Client: The site on ferrous iron transport protein A mixes exposed strand backbone, oily side chains and charged groups. How can an 82-residue minibinder displace water there while still satisfying the polar atoms?

Target: MMMQFLVQVRDKNRLEFLKQYGYIVHIAKLTGLVVLEADEKIECQLKNHPDVINIRMADTFQIAR

Starting binder: QNALDYLAGSIAAILNVIQGGKTYTYLVDIYGRVIDSDDNVYSLEQAKKIIIKKLKIKDPRRFKRSWRRFKRRFKRLIKRLQ

Computed backbone of the complex, before any changes:
Amino acid sequence: MMMQFLVQVRDKNRLEFLKQYGYIVHIAKLTGLVVLEADEKIECQLKNHPDVINIRMADTFQIAR
Amino acid sequence: QNALDYLAGSIAAILNVIQGGKTYTYLVDIYGRVIDSDDNVYSLEQAKKIIIKKLKIKDPRRFKRSWRRFKRRFKRLIKRLQ
């Protein structure tokens, strides 16, 4: 099941490794916070990744159709 | 930890506004501040107005109804986190 995660990375200039795990939807440049769309099982894999400070599933809201 | 790490830790939700086949993503913190892709920070009411204007929302009345629903759901989320 695909979900959107909030990923806090150690180096906001080195985000390419995240592409192995999912699709980067959004990058907040000031914070190094990345919105990653990935399978729900990715959280456990990234939680222990040396370049990931924190990952959590995000509550997502949509407006439009 | 610097101020940027604190801000990253305070993000409670992702808001996706879909218009014209495009998705515009905003981050919303636990204080109800909306952060756009350029790292501009707005209140919930300011963000509503800015989005209507910048995205040239065709039906502002429908958008405002959706925004009110989002605010209610978001505030409920914040109460659960507290």
């Amino acid at each position: 099941m695909m979900m959107q995660f909030l990923v806090q990375v150690r180096d906001k200039n080195r985000l390419e490794f995240l592409k192995q795990y999912g699709y980067i939807v959004h990058i907040a440049k000031l914070t190094g916070l990345v919105v990653l769309e990935a399978d729900e099982k990715i959280e456990c894999q990234l939680k222990n990744h040396p370049d990931v400070i924190n990952i959590r599933m995000a509550d997502t809201f949509q407006i439009a159709r | 930890q610097n101020a940027l790490d604190y801000l990253a830790g305070s993000i409670a939700a992702i808001l996706n506004v879909i218009q014209g086949g495009k998705t515009y993503t905003y981050l919303v913190d636990i204080y109800g501040r909306v952060i756009d892709s350029d790292d501009n920070v707005y209140s919930l009411e300011q963000a509503k107005k800015i989005i209507i204007k910048k995205l040239k929302i065709k039906d502002p009345r429908r958008f405002k109804r959706s925004w009110r629903r989002f605010k209610r759901r978001f505030k409920r989320l914040i109460k659960r986190l507290q």

Consultant: The starting binder pairs its first strand with the target's Asp59 to Ile63 stretch, flanked by its first and third helices. All structures and binding effects here are computed, not measured: they reflect how a model judges the interface. Each round mutates the parent sequence, the best binder so far.

Client: Take N16Q/R62W. Asn16 hydrogen-bonds to target Gln4, and Arg62 lies against target Arg65. Is this worth pursuing?

Consultant: Yes, it is predicted to bind better and becomes the parent sequence. Gln16 keeps the strand pairing, touches target Thr60 and hydrogen-bonds to Gln62. Trp62 covers target Ile63, Ala64 and Arg65. Relieving charge repulsion plausibly helps, though either mutation could be responsible.

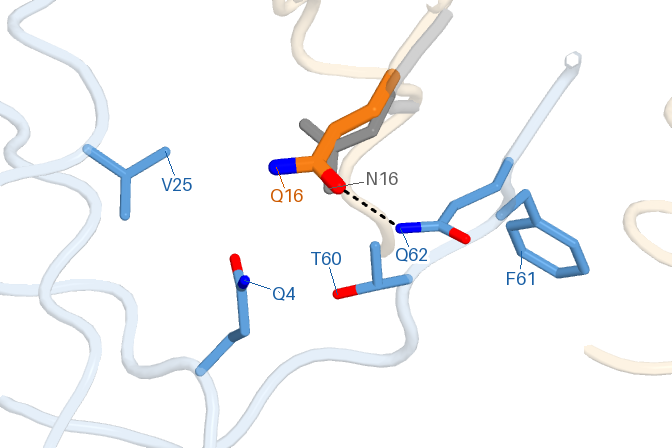
N16Q, old side chain gray and new orange, with target Gln4, Thr60 and Gln62 in blue. Here and below, any dashes link polar atoms that lie close in one sampled model; some don't hold up in repeat predictions, and the text doesn't count them.

Client: In I11R/Q16L, Ile11 starts against target Leu6 and Leu33, and Gln16 bonds to target Gln62. Enhancing, neutral or detrimental?

Consultant: Strongly detrimental, by prediction. Arg11 only grazes target Arg56, and Leu16 cannot make the side-chain hydrogen bond. Abandoning the two leucines and bringing like charges together may both cost something.

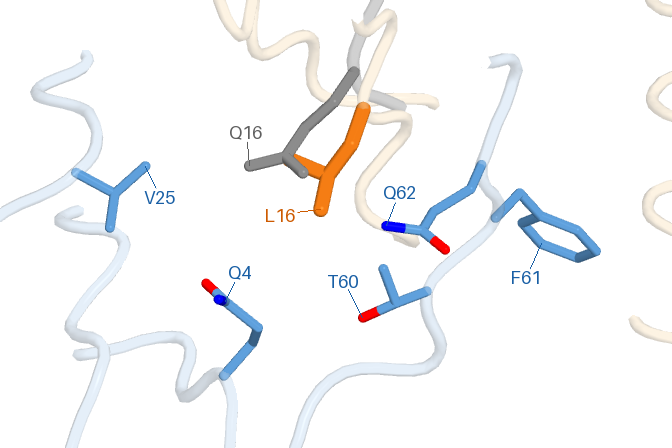
Q16L near target Thr60 and Gln62.

Client: Ala12 just brushes target Asp59. What affinity change is expected for A12Y?

Consultant: A predicted decrease. Tyr12 reaches target Arg56, but that added contact doesn't explain the loss; perhaps a bulky ring fits poorly here.

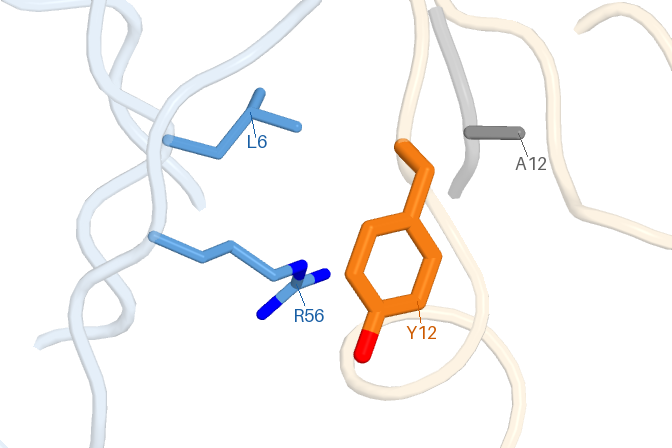
A12Y with target Leu6 and Arg56.

Client: Ile14 nestles among target Leu6, Val35, Ala58 and Thr60, while Leu15 meets target Phe61 and Ile63. Is I14E/L15I worth pursuing?

Consultant: No, predicted binding is much worse. Glu14 hydrogen-bonds to Thr60 but leaves the hydrophobic residues, and Ile15 hardly reaches its partners. A carboxylate probably suits this oily pocket poorly.

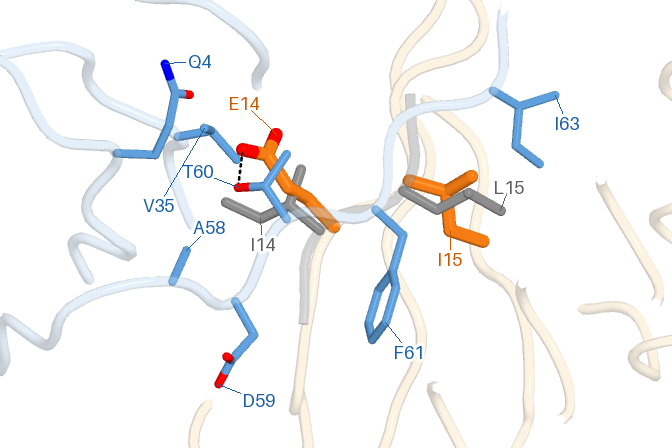
I14E/L15I beside target Val35, Thr60, Phe61 and Ile63.

Client: How would you classify I11L/A13L/I14L? The isoleucines share target Leu6, and Ala13 touches target Phe61.

Consultant: Highly detrimental in the model. Leu11 loses target Leu33, Leu13 shifts to target Asp59, and Leu14 keeps its partners. Binder Leu15 also loses Phe61. Everything stays hydrophobic, so shape is the likely problem.

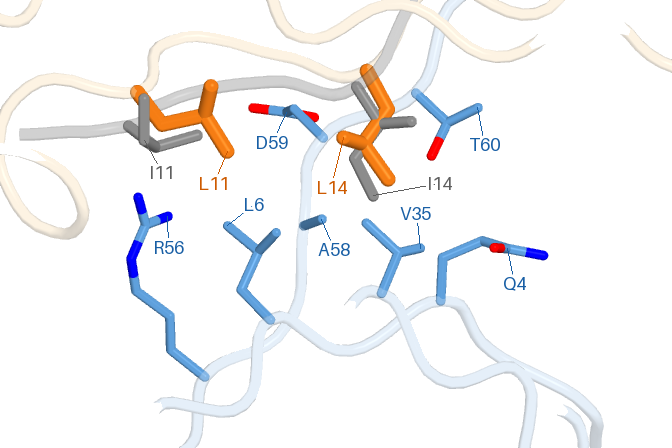
I14L and I11L near target Leu6, Val35 and Ala58.

Client: What do you expect from G9H/A13K/I14T? Gly9 skims target Arg56, Ala13 meets Phe61, and Ile14 occupies its pocket.

Consultant: A large predicted decrease. His9 makes little contact, Lys13 forms a salt bridge with target Asp59, and Thr14 bonds to target Thr60 but gives up the hydrophobic packing. The polar gains apparently cannot compensate.

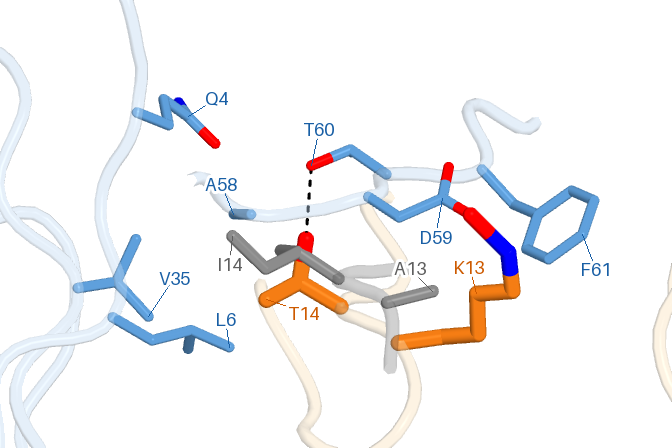
I14T and A13K with target Val35, Asp59 and Thr60.

Client: Is G9A/L15H/L77Y worth pursuing? Gly9 is near target Arg56, Leu15 touches target Phe61 and Ile63, and Leu77 touches Asp59 and Phe61.

Consultant: Yes, predicted binding improves, and this becomes the parent sequence. All three keep their partners, while binder Ile18 and Ser37 gain backbone bonds to target Arg65 and Lys29. The rings may cover Phe61 better and alanine may steady the helix, but their contributions aren't separable.

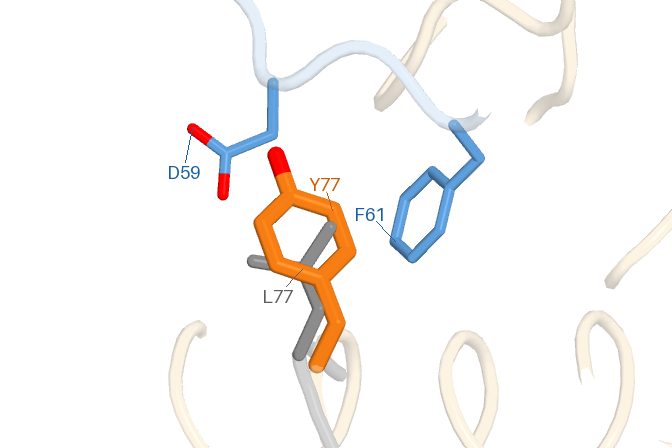
L77Y beside target Asp59 and Phe61.

Client: Ile57 sits in a loop without lasting target contact. How does I57V classify?

Consultant: Neutral, as modelled, so the parent sequence stays. Val57 is also off the interface, where losing a methyl group probably matters little.

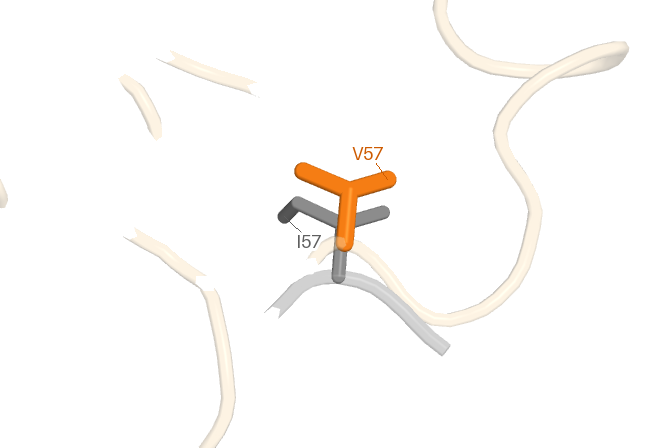
I57V, with no target residue close enough to draw.

Client: Tyr6, in the first helix, has no consistent target contact either. What is expected for Y6A?

Consultant: A predicted increase, making this the parent sequence. Ala6 gains no partner, so contacts don't explain it. Alanine's preference for helices is one possibility.

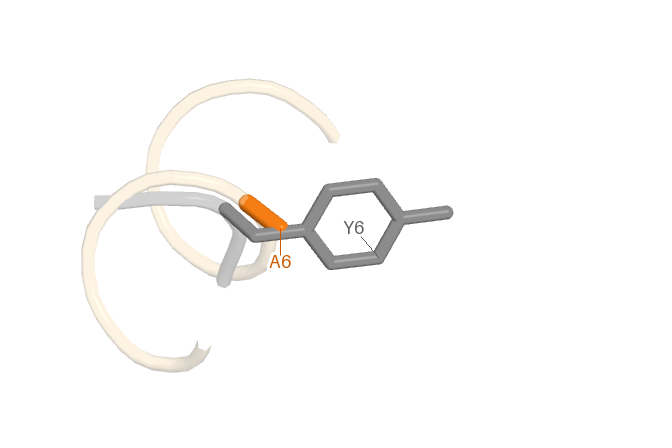
Y6A, with no target residue within drawing range.

Client: Asp5 grazes target Gln8, Ala13 touches target Phe61, and Asp38 forms a salt bridge with target Lys29. Is D5L/A13P/D38E worth pursuing?

Consultant: No, it is predicted to bind far worse. Leu5 meets target Thr31, Pro13 adds Asp59, and Glu38 loses the bridge. Binder Leu4 and Leu7 lose their contacts, suggesting a displaced helix. Proline may also strain the strand.

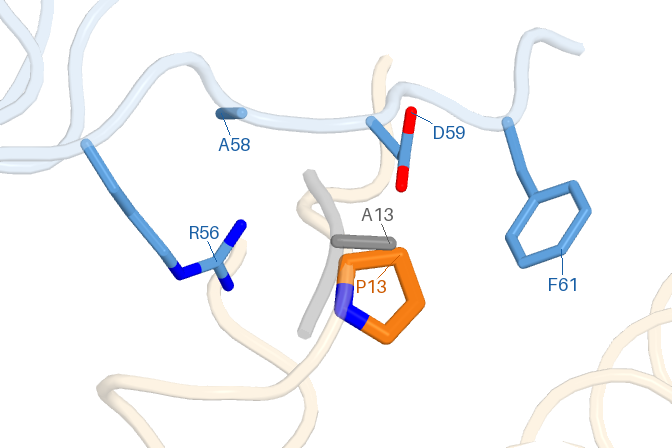
A13P near target Asp59 and Phe61.

Client: Thr25, on the second strand, rests against target His26. Which class does T25N fall into?

Consultant: Detrimental, by prediction. Asn25 still touches His26, but binder Leu4 and Ile14 lose target Thr31 and Thr60, respectively. Threonine's branched side chain may support the strand better.

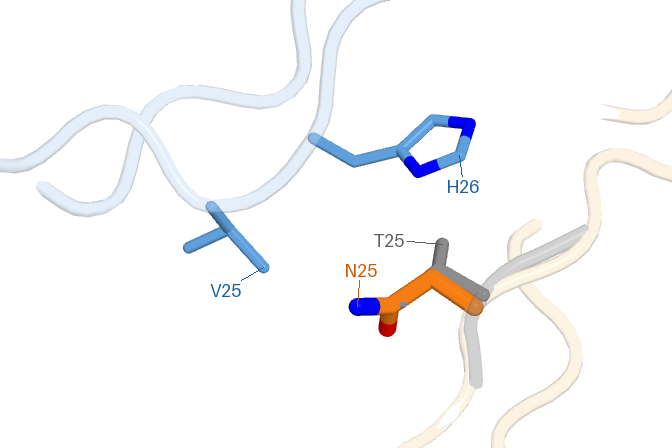
T25N beside target Val25 and His26.

Client: And the expected change for A8L/I14T/Q16R? Ala8 touches target Thr31, Ile14 fills its pocket, and Gln16 bonds to target Gln62.

Consultant: A steep predicted drop. Leu8 takes up target Leu33 while binder Ile11 loses it. Thr14 bonds to target Gln4 and Thr60 but loses Leu6 and Ala58; Arg16 keeps its partners. An underfilled pocket is a plausible contributor.

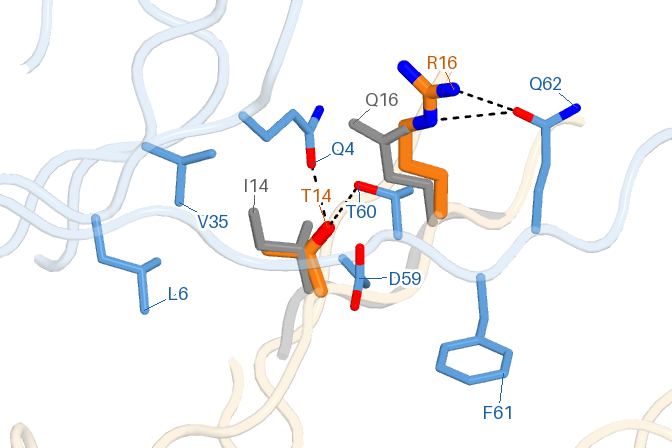
I14T and Q16R with target Gln4, Val35, Thr60 and Gln62.

Client: Leu4 lies against target Leu30 and Thr31, and Ala9 brushes target Arg56. Is L4Q/A9T worth pursuing?

Consultant: No, modelled binding is worse. Gln4 bonds to target Lys12 and Thr9 makes a backbone bond with Arg56, but Gln4 leaves Thr31, and binder Ser37 and Asp38 release target Lys29. The grip on that loop seems to loosen.

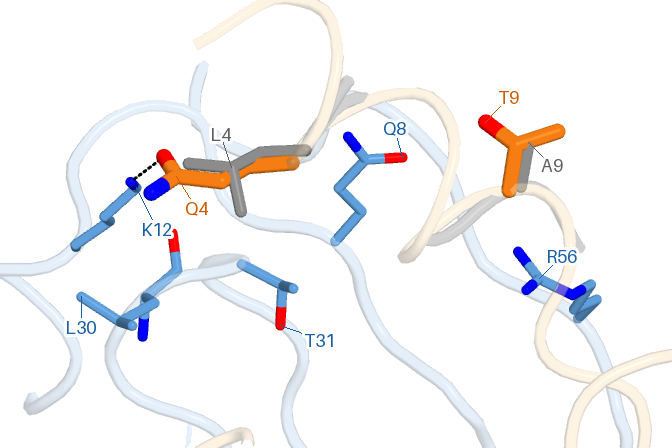
L4Q/A9T near target Lys12, Leu30, Thr31 and Arg56.

Client: How would you class A12L/A13H? Ala12 skims target Ala58 and Asp59, and Ala13 meets Phe61.

Consultant: Severely detrimental, the model says. Leu12 makes only glancing contact. His13 hydrogen-bonds to target Asp59 and the Phe61 backbone, yet binder Leu4 and Ala8 lose target Thr31. Extra bulk may shift how the binder sits.

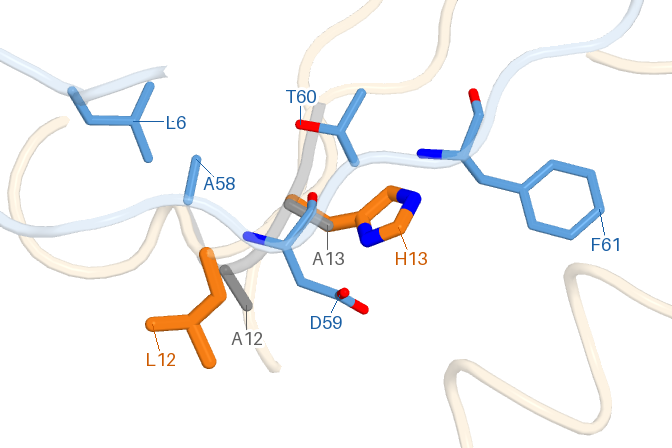
A12L/A13H along target Ala58, Asp59, Thr60 and Phe61.

Client: Leu4 and Leu7 both touch target Thr31, and Leu4 also Leu30. What change should L4W/L7R bring?

Consultant: A predicted decrease. Trp4 and Arg7 retain those partners, but binder Ala8 and Asp39 no longer rest against Thr31. The larger side chains may crowd the target loop.

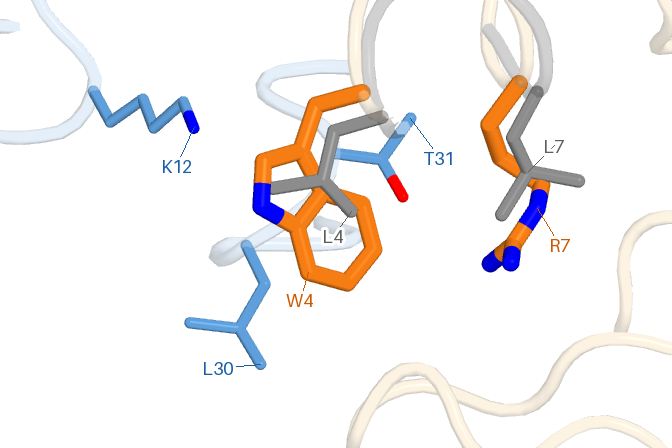
L4W/L7R beside target Leu30 and Thr31.

Client: Is I14A/W62L worth pursuing? Ile14 sits in its pocket, and Trp62 covers target Ile63 and Arg65.

Consultant: No, predicted binding is far worse. The model cannot place the binder reliably, so new contacts are unknown. Both mutations remove hydrophobic surface, which may be the cause.

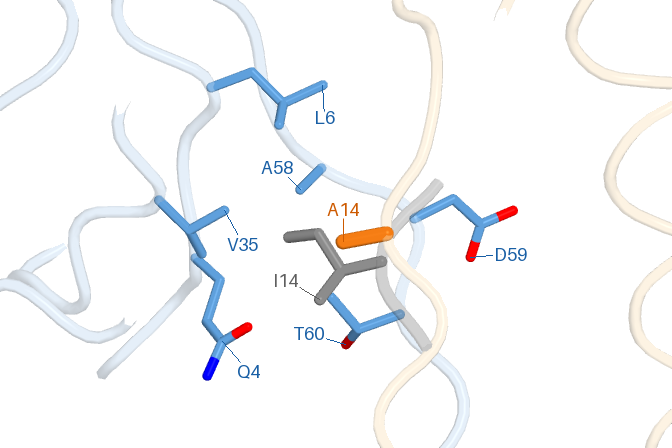
I14A with target Leu6, Val35, Ala58 and Thr60.

Client: L4M alone replaces the leucine against target Leu30 and Thr31. Enhancing, neutral or detrimental?

Consultant: Detrimental, as computed. Met4 touches the same residues, so contacts offer no explanation. Leucine's shape may simply fit better than the alternatives tried.

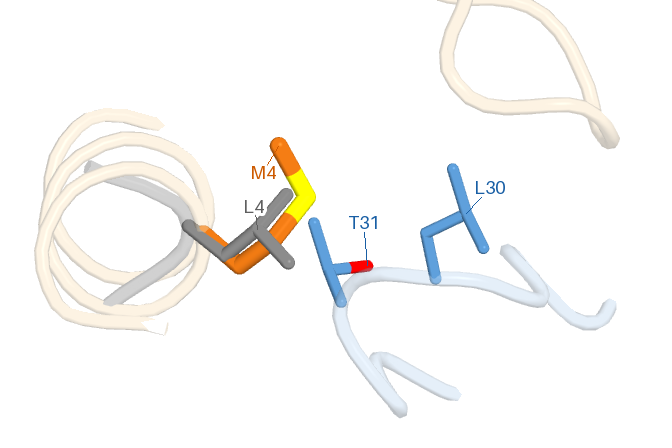
L4M near target Leu30 and Thr31.

Client: What is expected for L4V/I11M/F74G? Leu4 meets that same loop, Ile11 touches target Leu6 and Leu33, and Phe74 touches target Phe61.

Consultant: A large predicted decrease, with no trustworthy arrangement of the complex. Three hydrophobic contacts change together, and glycine may weaken the third helix, so the cause stays open.

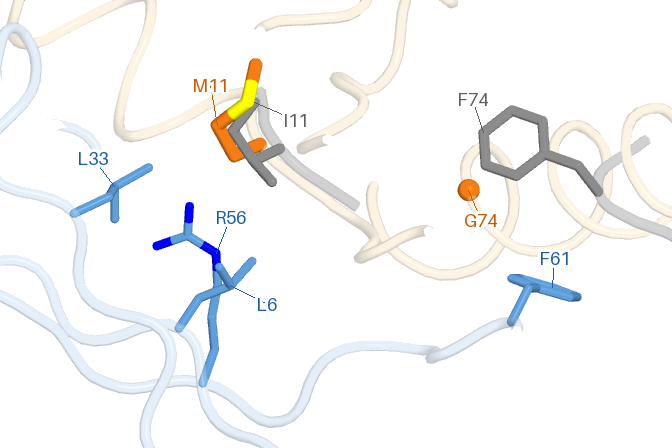
I11M and F74G with target Leu6, Leu33 and Phe61.

Client: Trp62 covers target Ile63 and Arg65, Ser66 touches Ile63, and Tyr77 meets target Asp59 and Phe61. Is W62K/S66T/Y77L worth pursuing?

Consultant: No, it is expected to bind much worse. Lys62 loses steady contact, Thr66 keeps Ile63, and both Leu77 and binder His15 lose Phe61. Removing two rings and restoring positive charge near Arg65 probably contribute.

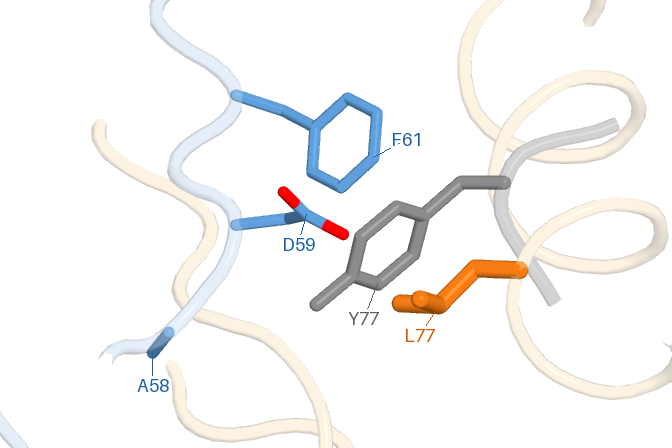
Y77L beside target Asp59 and Phe61.

Client: Which design comes out best overall?

Consultant: The one carrying Y6A/G9A/L15H/N16Q/R62W/L77Y. It is predicted to bind far better than the starting binder, with a confidently modelled interface.

Its sequence: QNALDALAASIAAIHQVIQGGKTYTYLVDIYGRVIDSDDNVYSLEQAKKIIIKKLKIKDPRWFKRSWRRFKRRFKRYIKRLQ

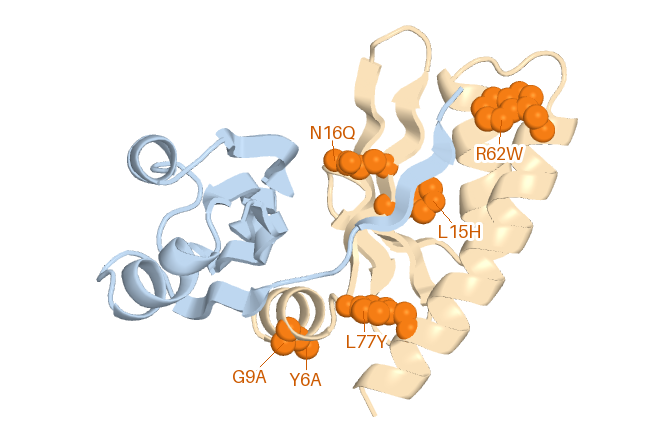
The whole final complex, target pale blue and binder pale orange, with side chains that differ from the start as orange spheres.

Client: So what does this target want from a binder?

Consultant: The predictions favor a strand paired through binder positions 14, 16 and 18 with the target backbone from Asp59 to Arg65. They favor isoleucine at 14, among target Leu6, Val35 and Ala58, and at 11, against Leu6 and Leu33, with small alanines between. Every replacement of either isoleucine fares badly, although always alongside other mutations.

On one flank, they favor rings around target Phe61 and Ile63, from binder His15, Trp62, Phe63, Phe70, Phe74 and Tyr77, with Gln16 bonding to target Gln62. On the other, they favor Leu4 against target Leu30 and Thr31, Asp38 and Asp39 holding that loop, and Thr25 beside target His26. Alanine is preferred to tyrosine at binder position 6, for reasons unclear.

They argue against bulk at binder positions 12 and 13, positive charge facing target Arg56 or Arg65, and trading fitted hydrophobic packing for extra hydrogen bonds or salt bridges.